# Nanobody substitutions at a helical surface of choline binding protein A

Target, choline binding protein A from Streptococcus pneumoniae (possibly a single domain): GHMLDSERDKARKEVEEYVKKIVGESYAKSTKKRHTITVALVNELNNIKNEYLNKIVESTSESQLQILMMESRSKVDEAVSKFEK

Starting nanobody (VHH): EVQLVESGGGLVQPGGSLRLSCAASGGLSGNSILGWFRQAPGKEREFVAAILWSNGFAAYADSVKGRFTISADNSKNTAYLQMNSLKPEDTAVYYCAKRKDGYWADWGQGTLVTVSS

The two are predicted to dock like this:
């Protein structure tokens, strides 16, 4: 069945905006001692973003899009937690 | 790995309400996602609702929006599915599962909900 392109656009925007927010917060919290760690985190966050943007393109239902947005946020939060140890 | 156990199923009349529980035996974190699915006889398992553990953000299938509510009680490691305005079409075995790397896993054994006069 068809799904409205506007739902895909909304999902992409929400994933991009959340990752952009967290990248900005990560740099704002960064110190000279932790710069390499911050860069590694930001690279991982961008990889997660790209992974979920690709999955969104292939999605065919609104509920799947909602789950993908939820899962992308979950993975972003997990990455931040791991790098902040 | 987490073990999920569903409970709360039963026989209820159309228009009635029922609350299902999905108790987890550890293994949940703030970034965990739990979902409810259902499978009626002769049909494929279908998504019902999901919740992000950390902030309670929820997703619902169109067929249950406005009637079902998913919630979580972190202190009890339990997710709930409040089902209101039940219809015969809601008759199914309801399963809980945990989201894992793009797929659903750790399925419970299910709890039967029958909506009938």

## The site

The nanobody was modelled against a helical surface where target I67, M69 and M70 lay among polar and charged residues, including E14, Q66, E71, R73 and S74. All three of its CDR loops contributed, along with framework residue F47. Residues are numbered sequentially along each chain, not by an antibody scheme.

All structures and binding effects were predicted by computation, and none was measured. Each mutant was compared with the parent sequence, meaning the best design up to that point.

## Around target M70 and E71

R99F, in CDR3, came out far behind in the prediction. The arginine had rested against target I67 and E71 and formed a salt bridge with the latter. The mutant could not be placed reliably, but phenylalanine cannot pair with a carboxylate, so the lost charge was a likely cause.

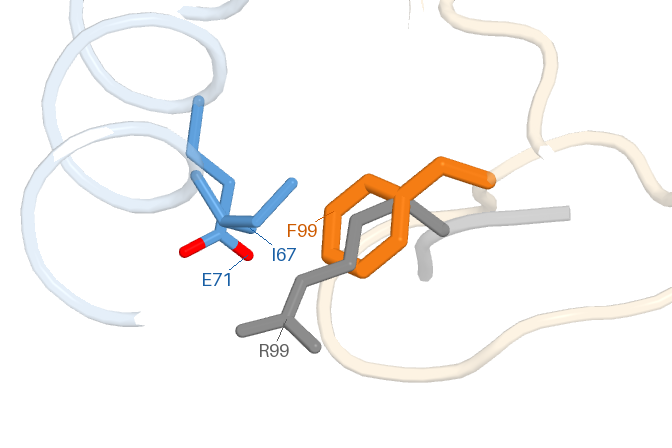
R99F near target I67 and E71, with the old side chain in gray, the new one in orange and target residues in blue. Only one of the repeated predictions is pictured each time, with dashes for its possible hydrogen bonds; the description keeps to bonds found in a majority of the models.

Predicted binding was weaker with I33M, in CDR1. The isoleucine had lain against target M70 and E71, whereas the mutant's placement was uncertain. Methionine is also hydrophobic, which suggested that the compact, branched shape of isoleucine mattered.

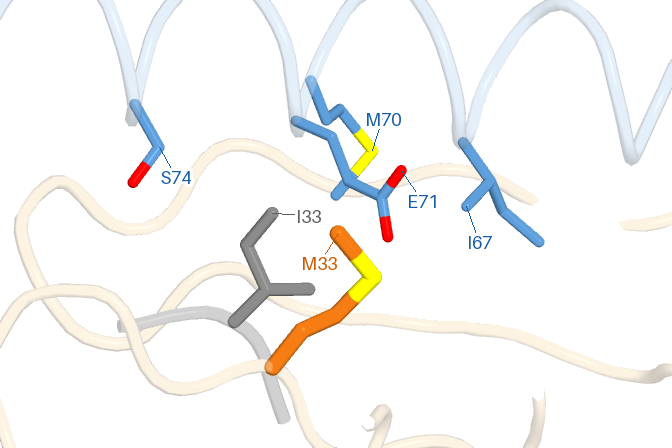
I33M beside target I67, M70, E71 and S74.

The CDR3 substitution G102R fell behind in the prediction and gave no dependable model of the complex. The glycine had hydrogen-bonded to target E71 through its backbone. Although arginine complements an acid in charge, a side chain here may have disturbed that close approach.

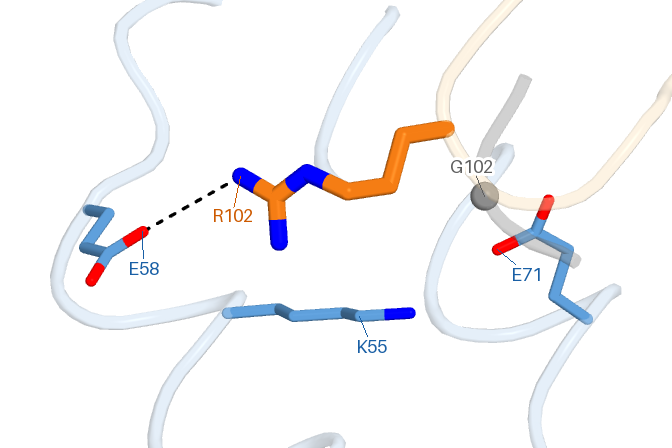
G102R with target K55, E58 and E71.

A58V, in CDR2, left predicted binding about the same. Alanine had grazed target M70, and valine only brushed Q66 and M70. The neighboring binder F57 gained contact with target R73, without evident benefit.

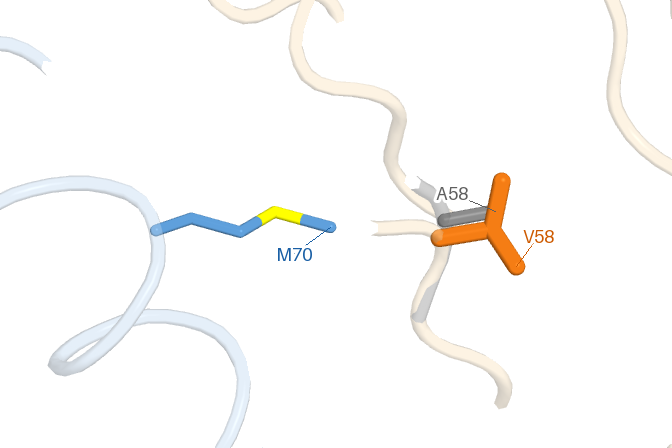
A58V near target M70.

At the next CDR2 position, A59I weakened predicted binding. The alanine had sat against target Q66, and the mutant's position on the target was unresolved. A larger, branched side chain may have been hard to accommodate.

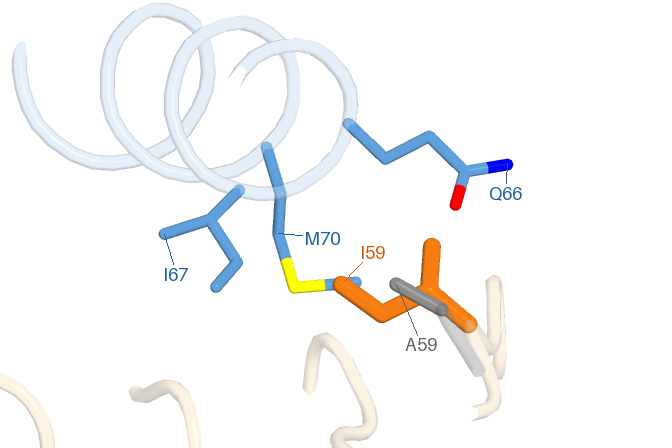
A59I alongside target Q66, I67 and M70.

I33R finished far behind the parent sequence in the prediction, with no reliable binding arrangement. Arginine might in principle have paired with target E71, but its long, charged side chain was probably a poor replacement for isoleucine against target M70.

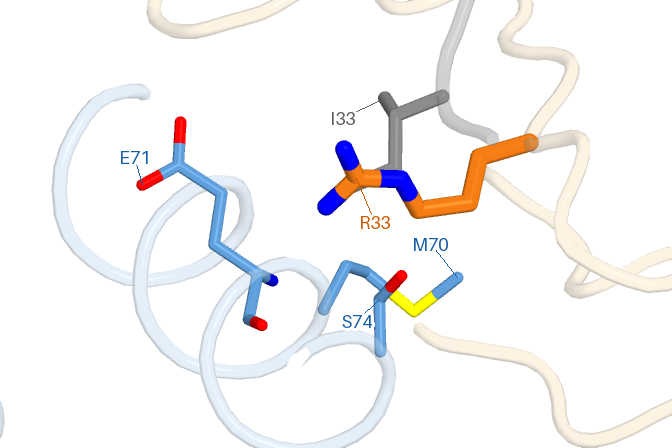
I33R with target M70, E71 and S74.

Predicted binding was also much weaker for I33F, whose placement was again doubtful. Phenylalanine kept the position nonpolar, but its broad ring may not have fitted the space that isoleucine filled beside target M70 and E71.

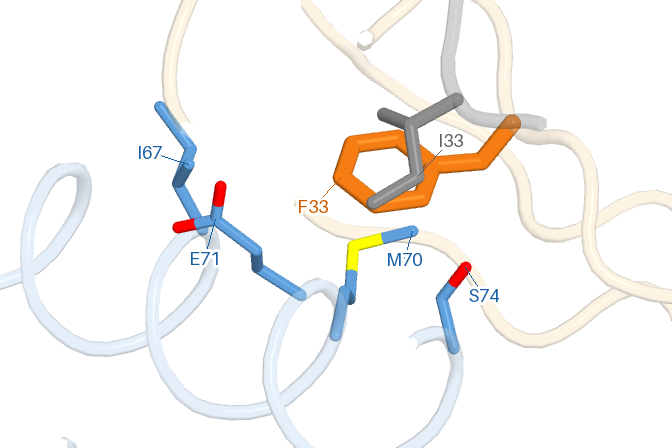
I33F near target I67, M70, E71 and S74.

G102H came out behind in the prediction and could not be positioned with confidence. As with arginine, the added bulk may have interfered with the backbone hydrogen bond to target E71, or the loop may have needed glycine's unusual flexibility.

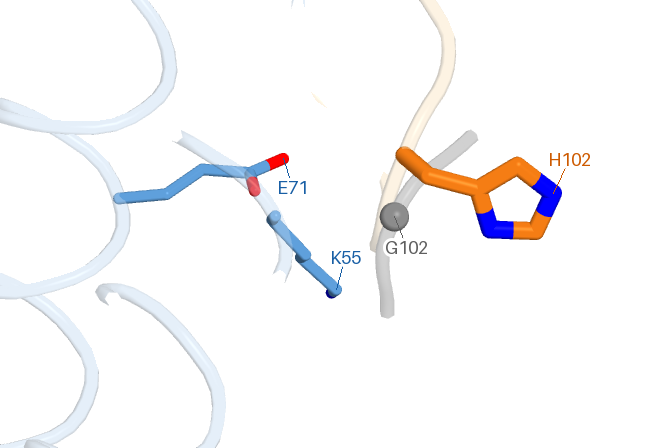
G102H beside target K55 and E71.

## CDR2 and position 101 of CDR3

F57R, in CDR2, came out ahead in the prediction and was carried forward. Phenylalanine had contacted target M70; arginine kept that contact, added one with M69 and formed a salt bridge with E14. It plausibly suited this spot because its hydrocarbon stem could lie along the methionines while its charged tip reached the acid.

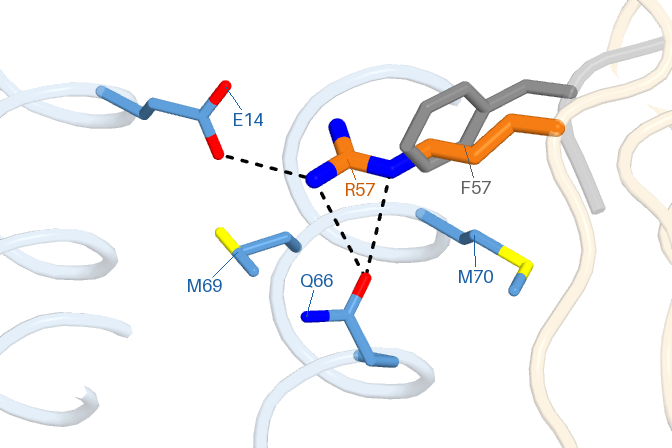
F57R with target E14, Q66, M69 and M70.

Predicted binding was essentially unchanged by D101N, in CDR3. The aspartate had formed a salt bridge with target K75, while the neutral asparagine only skimmed target E71. That ion pair therefore appeared to contribute little.

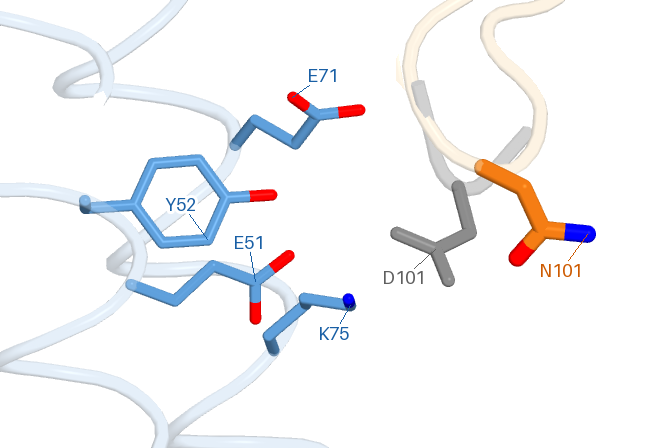
D101N among target E51, Y52, E71 and K75.

With W53L, in CDR2, predicted binding was stronger, and this mutant became the parent sequence. Neither tryptophan nor leucine made a persistent contact with the target, so the contacts did not explain the gain.

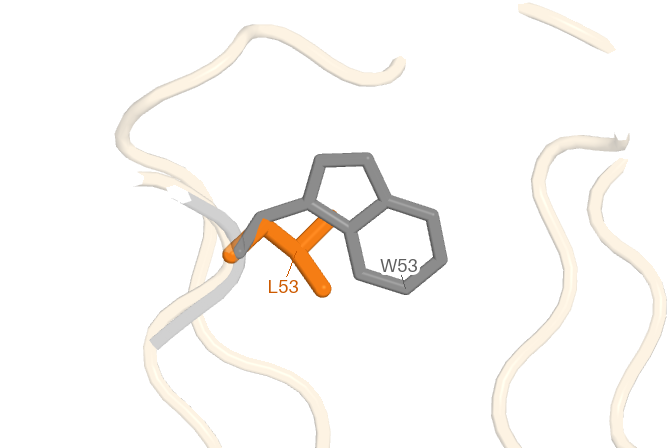
W53L, with no target residue close enough to be drawn.

D101K gave weaker predicted binding. In the updated parent sequence, the aspartate made only a glancing contact with target E71. Lysine formed a salt bridge with target E51 but also came close to the positive target K75, and that repulsion may have outweighed the new pairing.

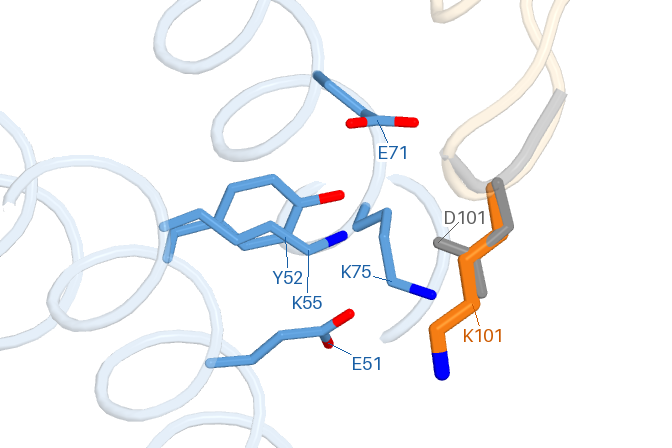
D101K among target E51, Y52, K55, E71 and K75.

A50G, in CDR2, was level with the parent sequence in the prediction. Alanine lightly touched target M70 in this background, and glycine lightly touched I67 and M70, while binder L52 lost its contact with target R73. Removing the methyl group thus seemed to be tolerated.

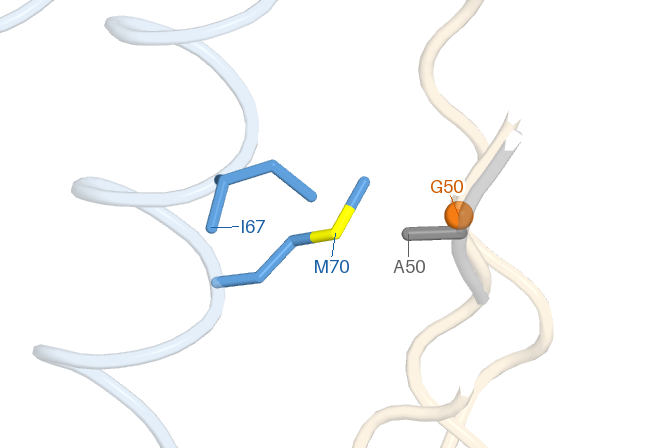
A50G near target I67 and M70.

A58Y strengthened predicted binding and joined R57 and L53 in the parent sequence. Tyrosine made only marginal contact with target Q66 and M70, much as valine had, but binder A50 now sat more firmly against M70. The benefit may have been indirect, through a small shift in how CDR2 met the helix.

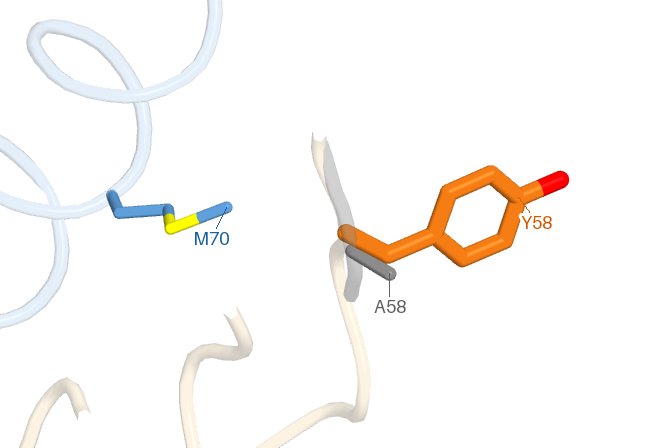
A58Y near target M70.

The reversion R57F came out far behind in the prediction. In this background, arginine had a hydrogen bond to target Q66 as well as its salt bridge with E14. Phenylalanine lost both, although it still lay against target M69 and M70 and also reached R73. Binder N31 also lost its packing against target S74. The result suggested that nonpolar contact could not replace arginine's polar interactions.

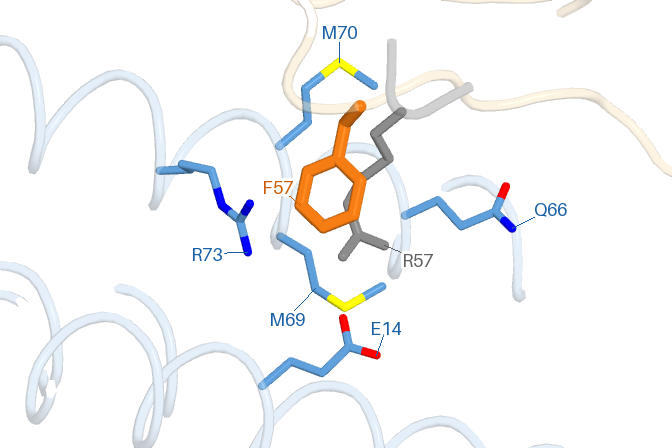
R57F with target E14, Q66, M69, M70 and R73.

## CDR1 and the CDR2 alanines

I33K made predicted binding much weaker and yielded no trustworthy model of the complex. Lysine, like arginine, gained no evident advantage from the nearby target E71. Every replacement tried here was longer or bulkier than isoleucine, consistent with a tight fit against target M70 and E71.

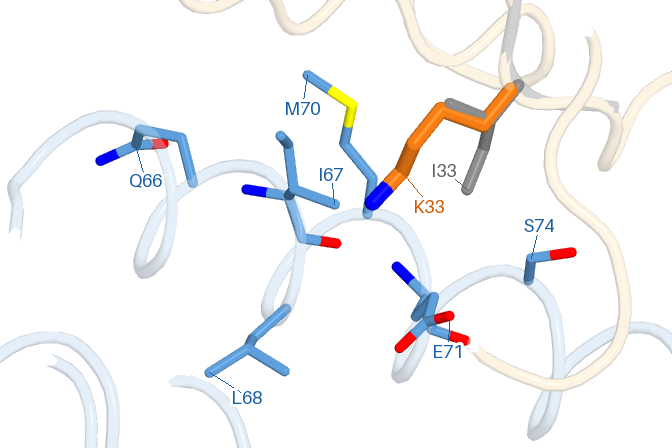
I33K, laid onto the earlier design's pose, with target Q66, I67, L68, M70, E71 and S74.

N31T, in CDR1, made no clear difference to predicted binding. Threonine retained asparagine's backbone hydrogen bond and close contact with target S74, and it also touched and hydrogen-bonded to target E78. Such a bond may gain little if water can satisfy the same groups.

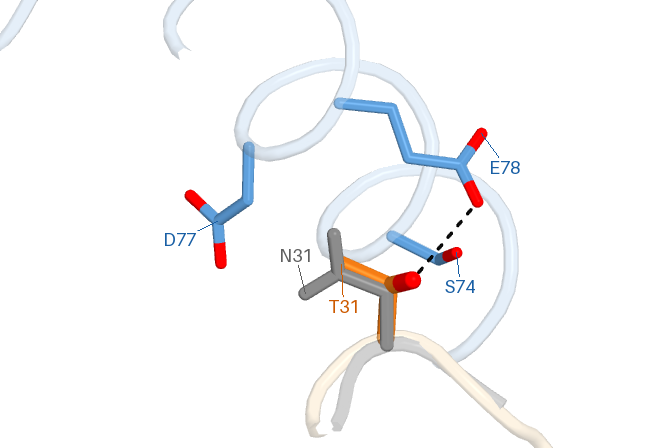
N31T beside target S74, D77 and E78.

For A50N, predicted binding was far weaker and the binding arrangement was uncertain. The alanine had nestled against target M70. Since glycine had been tolerated earlier, asparagine's greater size or its polar amide beside a nonpolar surface was the likely difficulty.

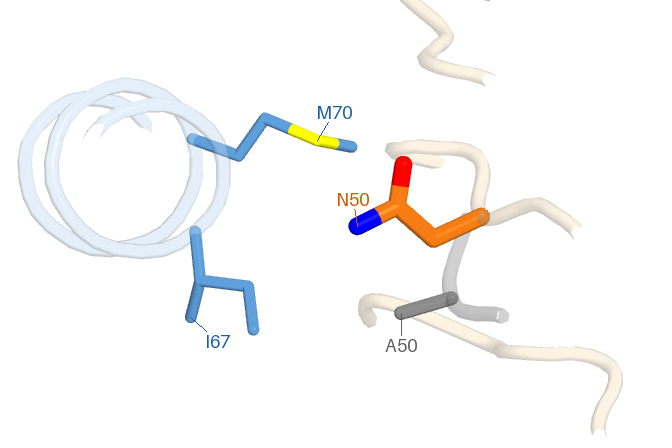
A50N near target I67 and M70.

A59T came out behind in the prediction. Threonine extended alanine's contact with target Q66 to S63 and M70, but binder A50 lost its packing against target M70, as did binder R99 against target E71. Like isoleucine, this branched residue may have been too large, gaining local contact at the expense of the fit elsewhere.

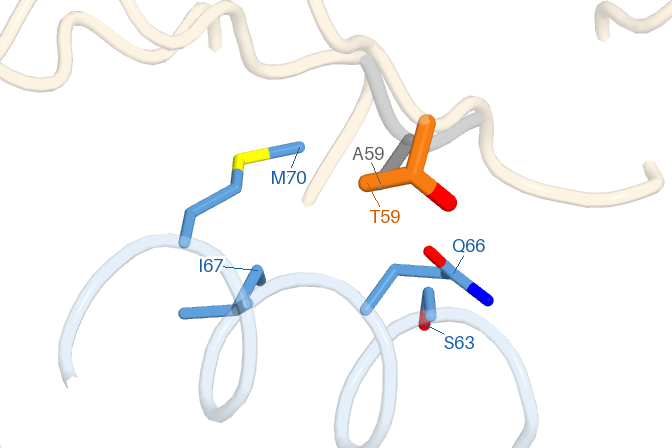
A59T with target S63, Q66, I67 and M70.

## What the target favored

The best design carried W53L/F57R/A58Y. It came out far ahead of the starting nanobody in the prediction, and its interface was modelled with confidence.

Final sequence: EVQLVESGGGLVQPGGSLRLSCAASGGLSGNSILGWFRQAPGKEREFVAAILLSNGRYAYADSVKGRFTISADNSKNTAYLQMNSLKPEDTAVYYCAKRKDGYWADWGQGTLVTVSS

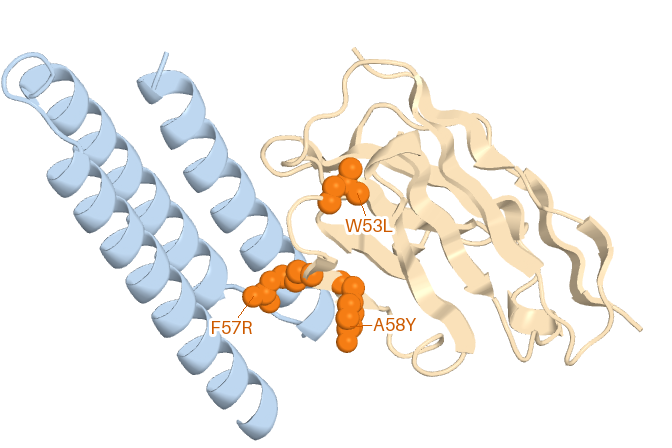
The whole final complex, with the target in pale blue, the binder in pale orange and the side chains that differ from the start as orange spheres.

The predictions favored a close nonpolar fit over target I67 and M70, flanked by arginines paired with acids: binder R57 with target E14, and binder R99 with target E71. Within that fit, the binder did best with isoleucine at 33, alanine or glycine at 50, and alanine at 59. Glycine was preferred at binder position 102, where the backbone bonded to target E71. Binder F47 and W104 covered target I67, and binder L52 met target M70 and R73, although these positions were never varied.

Away from the closest contacts, the predictions favored binder L53 and Y58 for reasons that remained unclear, and they accepted threonine at 31 and asparagine at 101. They disfavored phenylalanine in place of either arginine, longer or bulkier side chains at binder positions 33, 50, 59 and 102, and lysine at 101, close to target K75. An added contact did not by itself strengthen predicted binding, particularly when it came with a nearby like charge or the loss of existing packing.